Editing a nanobody against a bacterial PCRF domain-containing protein

The target was a bacterial PCRF domain-containing protein: MALKVEVSVGELLDKITILEIKSERIDDPAKLVNVRRELELLRDTWNASPLAATDVAAEVTGLKTVNEELWEIEDDIRRHEAAADFGESFVKLARSVYHANDRRAALKKDLNLKCGSTLVEEKSYVDYSREKD

The starting nanobody, numbered sequentially rather than by an antibody scheme, was: DVQLVESGGGLVQPGGSLRLSCAASGFTFSKHRMGWFRQAPGKEREFIGTIRSIDSATWYAVSEKGRFTISRDNSKNTLYLQMNSLRPEDTAVYYCARKSYDGDPFDYKYWGQGTLVTVSS

In silico complex, binder last:
Amino acid sequence: MALKVEVSVGELLDKITILEIKSERIDDPAKLVNVRRELELLRDTWNASPLAATDVAAEVTGLKTVNEELWEIEDDIRRHEAAADFGESFVKLARSVYHANDRRAALKKDLNLKCGSTLVEEKSYVDYSREKD
Amino acid sequence: DVQLVESGGGLVQPGGSLRLSCAASGFTFSKHRMGWFRQAPGKEREFIGTIRSIDSATWYAVSEKGRFTISRDNSKNTLYLQMNSLRPEDTAVYYCARKSYDGDPFDYKYWGQGTLVTVSS
């Protein structure tokens, strides 16, 4: 049984793009079953909404792209940390996190405005997989 | 099925160069970070370096000392390792691998069968 909370369109679609990326890249079958189950639930929620008639393809594509970037940047930061390499390249990577997150926030804001969402950015999604991985 | 097939290994003299290839299939190559590893006889597998999916940026372990270059061609689903200034201690089986995204940034799950590089006069 999952908890239900009101979330903005931007938060919902952002989570969907993250789950899509996970479904494409995770290899552990048990984790993949859970990812796909959650992805299906969120897609059903979105598709059942009248807001889904809104043309958001460009914004959703942009969200997926920036979330893919953030995942790759995070991997590189962890490698620099493991090597204790905190020079100029590490600083550039850390700054790229901020720039990517700014683009992500702007896309979420655009989605909310485009769909006329009245939901505010007051709460994060409840973790649907709280039964623990 | 994910498949990785290395090629280009062989016998090379010290100071020589060799270019290894890794043909990938069974997944969307352009969306996956890839890595090169090697294993000398009787030794543990050693990480050489990695290349990102999104912009092909690379990161190398210090042990290669700038002699190796990783590249990729997403249109051919092929990963490359250019090795220069080869030394006898570079003798090993070389493996390409695909990054596992199961939460461990250092975890590679899918591996090729390897290609043998022998550096000897």

All structures and outcomes described here were predicted by a model, and none was measured in an experiment.

Trial 1, Y101H + P105I in CDR3, came out about level with the starting design, which remained the baseline. Histidine kept the tyrosine's packing against target R25 and W71 but lost its hydrogen bond to target E72. Isoleucine lay against target R78 as proline had, and binder H32 gained contact with target R25. The preserved packing may explain why so little changed.

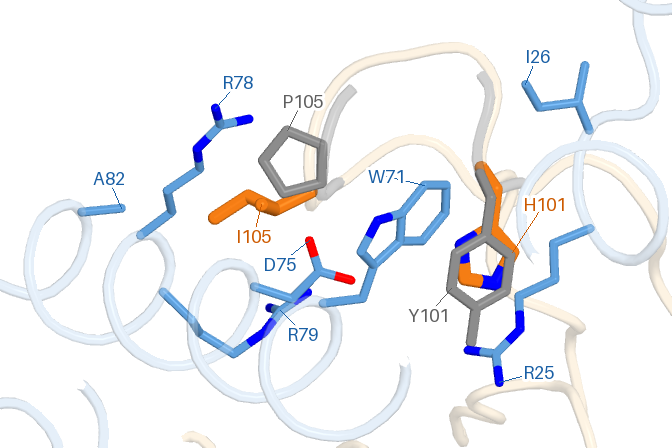
Y101H + P105I near target R25, W71 and R78, with old side chains in gray, new ones in orange and target residues in blue. Only one of the repeated predictions is pictured each time, with dashes for its possible hydrogen bonds; some don't hold up in repeat predictions, and the text doesn't count them.

Trial 2, R98W + P105D in CDR3, came out behind the baseline in the prediction. Binder R98 had formed a salt bridge with D27 in a target loop, which neutral tryptophan cannot do, and P105 had rested on target R78. The variant could not be placed reliably on the target, so its new contacts were unknown, and the lost charge pair was only a plausible cause.

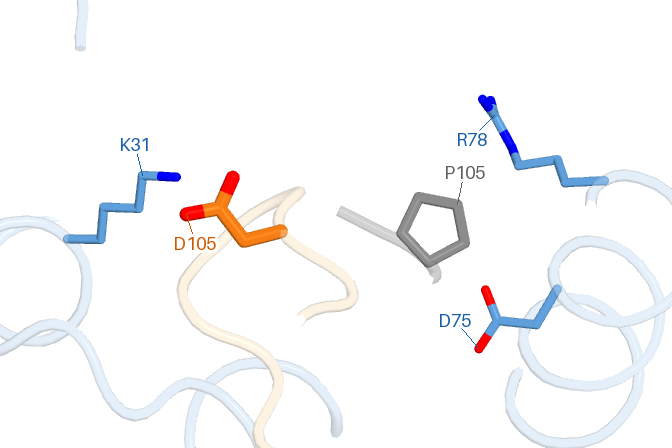
P105D near target D75 and R78, with the variant overlaid on the baseline's pose.

In trial 3, the CDR3 edits D102F + F106W + Y110P fell far behind. Binder D102 had hydrogen-bonded to the backbone of target D27 and D28, Y110 had leaned on that same D27, and F106 had covered target R79 and A82. No dependable pose emerged. Phenylalanine cannot replace aspartate's side-chain hydrogen bonds, tryptophan needs extra room and proline restricts the backbone, so any of the three might have contributed.

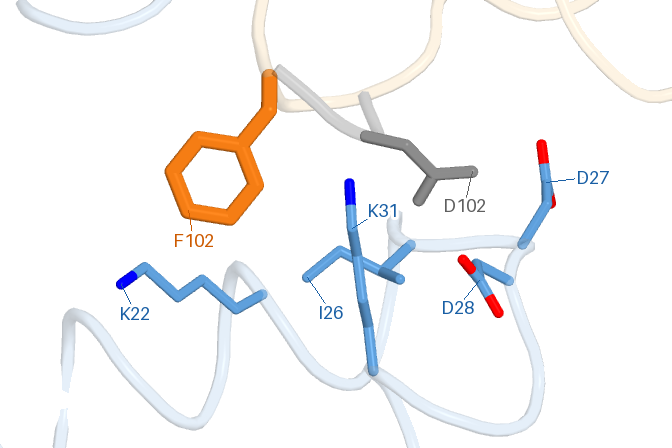
D102F beside target D27, D28 and K31.

Trial 4 paired D102R + P105Q in CDR3 and finished behind. Binder D102 had sat close to the like charge of target D27, so arginine might have seemed a natural partner, yet the variant's placement was uncertain. Aspartate's ability to accept hydrogen bonds from the target backbone perhaps outweighed the repulsion, although replacing the proline against target R78 could also have mattered.

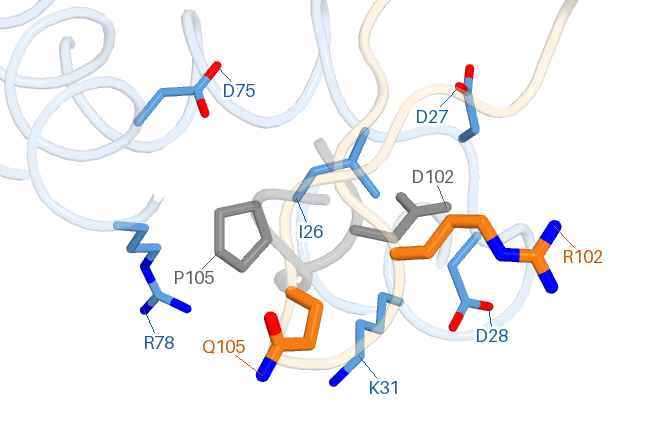
D102R + P105Q with target D27, D28, K31 and R78.

With R98T + F106D, again in CDR3, trial 5 landed far behind the baseline. Threonine is too short and lacks the charge to reproduce the salt bridge to target D27, while aspartate removed the ring that had lain on target R79 and A82. Without a trustworthy structure, the trial could not separate the two effects.

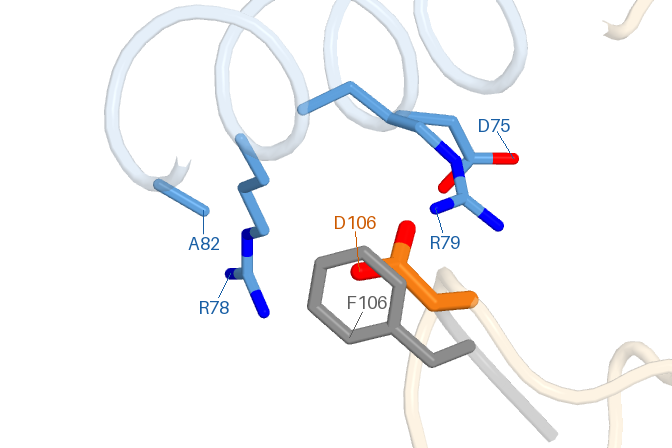
F106D alongside target R78, R79 and A82.

Trial 6 made the CDR2 edits S53R + W59S and came out behind. Binder S53 had hydrogen-bonded to target E72, and W59 had packed against target R79, farther along the same helix. The new contacts could not be established. Arginine may have been too bulky for the serine's place despite the nearby acid, or shrinking the tryptophan may have cost useful packing.

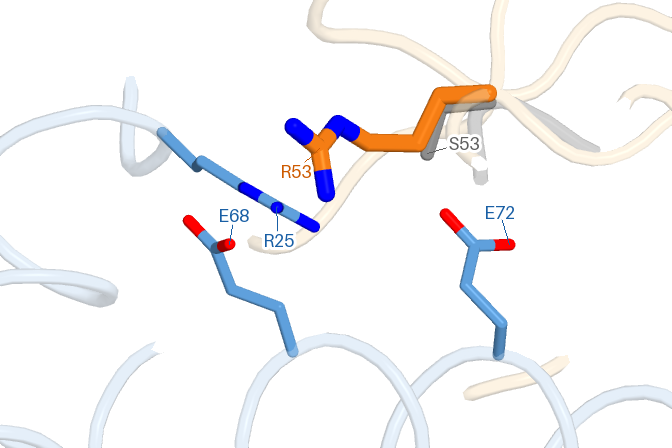
S53R near target R25, E68 and E72.

The prediction put trial 7, R52I + P105E, far behind. R52 in the binder's CDR2 had both lain against target D76 and formed a salt bridge with it, and isoleucine offers that acid no charge partner. Glutamate at binder position 105 could in principle have paired with target R78, but no reliable pose supported the idea.

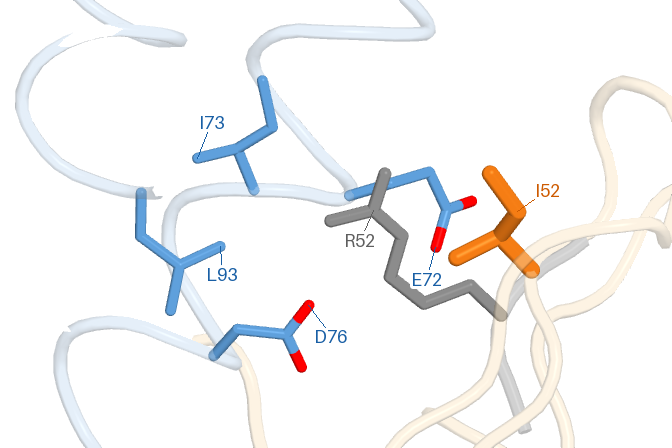
R52I among target E72, I73, D76 and L93.

Trial 8, K99H + Y101N + D102V in CDR3, also came out far behind. The original residues had supplied a salt bridge to target D75, aromatic packing on target R25 and W71, and hydrogen bonds to the target loop, respectively. Each replacement was chemically less suited to its job, but the complex was too uncertain to show which loss mattered most.

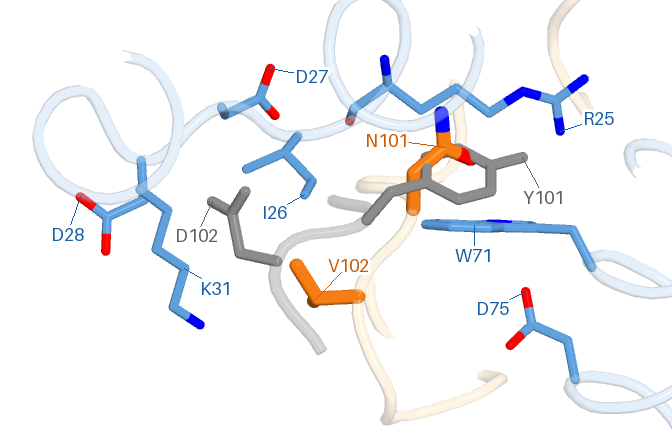
Y101N + D102V with target R25, D27, D28 and W71.

In trial 9, R52M + P105S ended behind the baseline. Methionine is long and flexible like arginine but cannot form the salt bridge to target D76, and serine offers target R78 less surface than proline. The variant had no settled placement. Together with trial 7, this suggested that binder position 52 needed its charge, though both trials also changed P105.

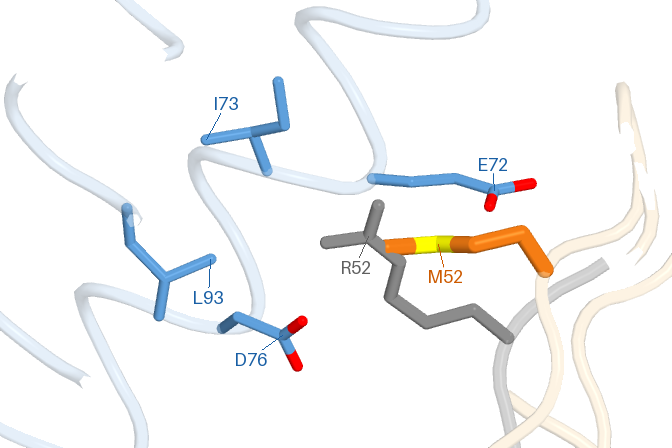
R52M among target E72, I73, D76 and L93.

Trial 10, D102S + F106G in CDR3, came out behind as well. Serine can form hydrogen bonds but may not reach the backbone of target D27 and D28 as aspartate did. Glycine left no side chain to meet target R79 and A82 and may have loosened the binder loop. The modelled pose was too doubtful to test either explanation.

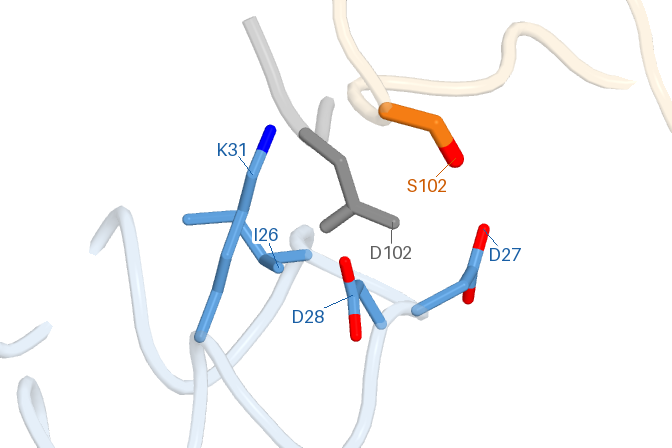
D102S beside target D27, D28 and K31.

The neighbouring CDR3 edits K99R + S100E left trial 11 behind in the prediction. Arginine preserved the lysine's salt bridge to target D75, and glutamate, like the serine before it, only grazed target D27. The contacts therefore did not explain the result, although an extra negative charge near that acidic loop may have been unfavorable.

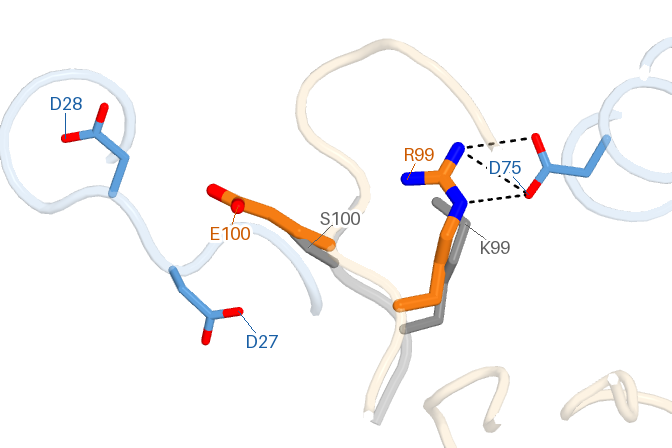
K99R + S100E with target D27, D28 and D75.

Trial 12 combined H32T + D102M and fell far behind. H32 in the binder's CDR1 had only brushed target E24 and R25, whereas D102 had hydrogen-bonded to the target loop in a way that methionine's side chain cannot. No credible pose was obtained. Every substitution of D102 had now accompanied a setback, which pointed to the aspartate's importance even though it was never changed alone.

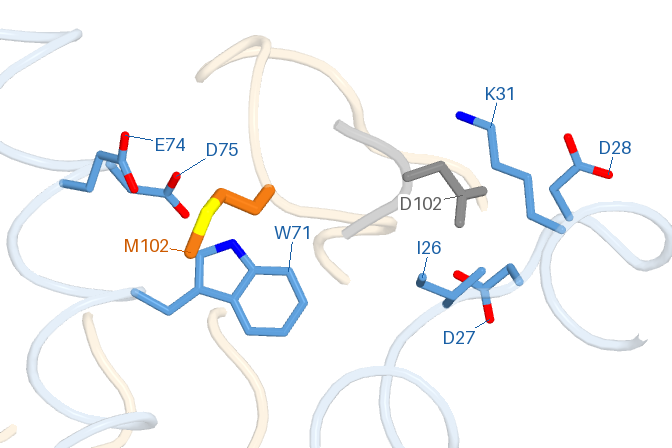
D102M near target D27, D28 and K31, with the variant overlaid on the baseline's pose.

Trial 13, K31H + F106D, came out ahead and became the new baseline. In CDR1, the binder's K31 had formed salt bridges with target E24 and E68 while sitting near the positive charge of target K64. Histidine gave up both the attraction and the repulsion, packed against target E24 and R25, and kept the backbone hydrogen bond to R25. Binder H32 also settled against that arginine.

In CDR3, D106 made no consistent contact where phenylalanine had covered target R79 and A82, and binder T50 lost touch with R79 too. The closer CDR1 packing was thus a plausible source of the gain, but neither edit was isolated. Since F106D was tolerated here, R98T became the likelier cause of the drop in trial 5.

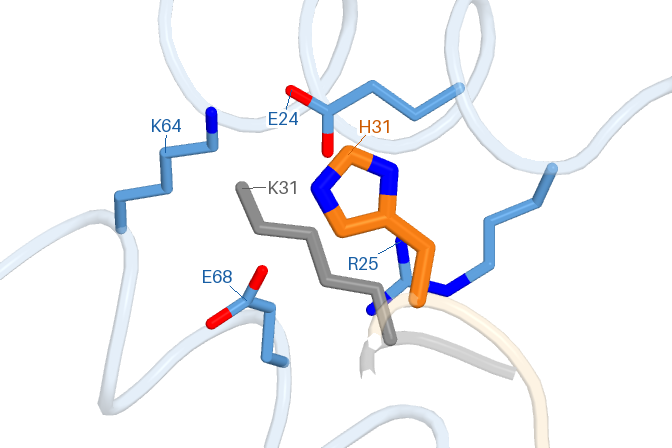
K31H on the binder, with target E24, R25, K64 and E68.

Trial 14, H31K + D107E, finished about level with the new baseline and was not carried forward. The restored lysine regained its salt bridges to target E24 and E68 but lay near the like charges of target R25 and K64. In CDR3, glutamate reached a salt bridge with target R79, where the shorter aspartate had made no lasting contact. Meanwhile, binder H32 lost its packing on target R25, and Y101 its hydrogen bond to target E72. Gains and losses may have cancelled.

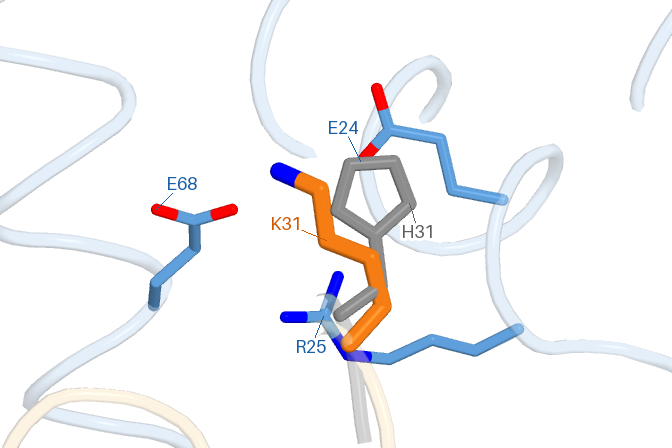
H31K on the binder, with target E24, R25 and E68.

R33Y + G103Y put trial 15 far behind the baseline. R33 in the binder's CDR1 had formed salt bridges with target E72, D75 and D76 and a hydrogen bond to the E72 backbone. Tyrosine cannot balance such a cluster of acids. In CDR3, G103 had scarcely met target K31, and a large ring there might have strained the binder loop. The variant could not be positioned with confidence, leaving both explanations open.

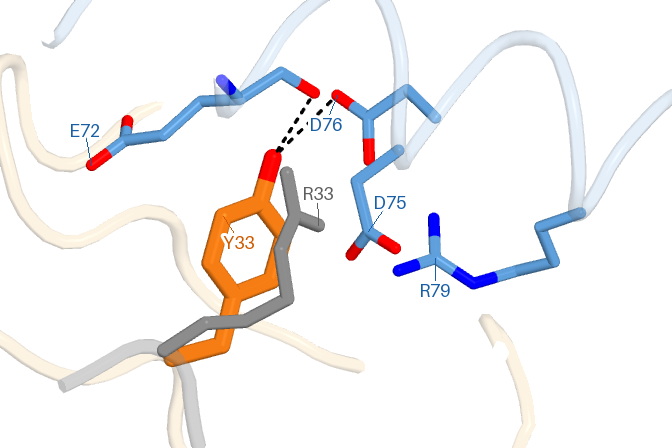
R33Y facing target E72, D75, D76 and R79.

Trial 16, H32F + S53A in CDR1 and CDR2, moved ahead in the prediction, and both edits joined the baseline. Phenylalanine lay against target R25 as histidine had, perhaps offering a better nonpolar face to the long arginine side chain. Alanine lacked the serine's hydroxyl but hydrogen-bonded to target E72 through its own backbone, suggesting that the hydroxyl was dispensable. Binder T50 also regained contact with target R79. Either edit could have produced the improvement.

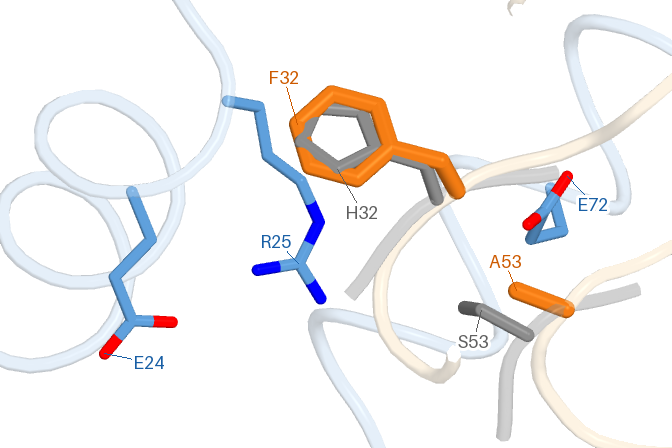
H32F + S53A with target E24, R25 and E72.

Trial 17, S56G + K99R + D104G, came out ahead and became the baseline in turn. Arginine kept the salt bridge to target D75 and added packing against it. Binder positions 56 in CDR2 and 104 in CDR3 had no persistent target contact before or after. Elsewhere, binder P105 gained packing on target E74 and D106 on target R78 and R79, while binder R33 no longer lay near the like charge of R79 and binder T50 lost its contact with it.

The glycines may have let the binder loops settle differently, although no edit could be credited alone. K99R had also appeared in trial 11, which fell behind, so the accompanying edits or the changed baseline evidently mattered.

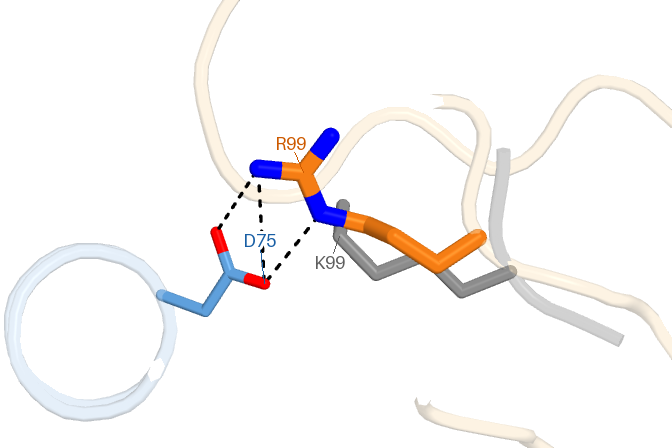
K99R beside target D75.

The design from trial 17 was the best overall. It carried K31H + H32F + S53A + S56G + K99R + D104G + F106D, came out far ahead of the starting nanobody in the prediction, and had a confidently modelled interface.

Its sequence was: DVQLVESGGGLVQPGGSLRLSCAASGFTFSHFRMGWFRQAPGKEREFIGTIRAIDGATWYAVSEKGRFTISRDNSKNTLYLQMNSLRPEDTAVYYCARRSYDGGPDDYKYWGQGTLVTVSS

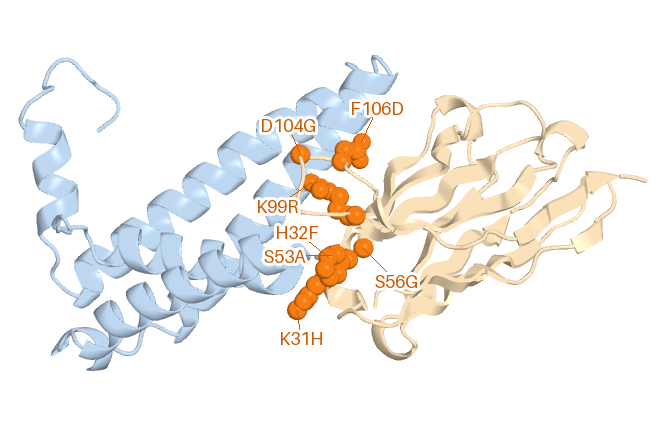
The whole final complex, with the target in pale blue, the binder in pale orange and side chains that differ from the start as orange spheres.

Against this target, the predictions favored positive side chains facing the acidic residues. In the best design, binder R33 paired with target E72, D75 and D76, R52 with target D76, R99 with target D75, and R98 with target D27. They also favored aspartate at binder position 102, which hydrogen-bonded to the backbone of target D27 and D28 despite the like charge.

Around those anchors, the predictions favored ring-shaped and nonpolar side chains: binder H31, F32 and Y101 around target R25, Y110 on target D27, I54 along the target helix from T65 to E72, P105 on target E74 and R78, and F47 and W59 on target R79. Small residues suited binder positions 53, 56 and 104. Position 106 did not need a ring, and its aspartate ultimately formed a salt bridge with target R79.

The predictions argued against neutralizing binder R33, R52 or R98, replacing D102, or putting a polar residue at 105, and more tentatively against bulk at 53 or 103 and an acid at 100. Because all edits came in combinations, each of these preferences remained an inference.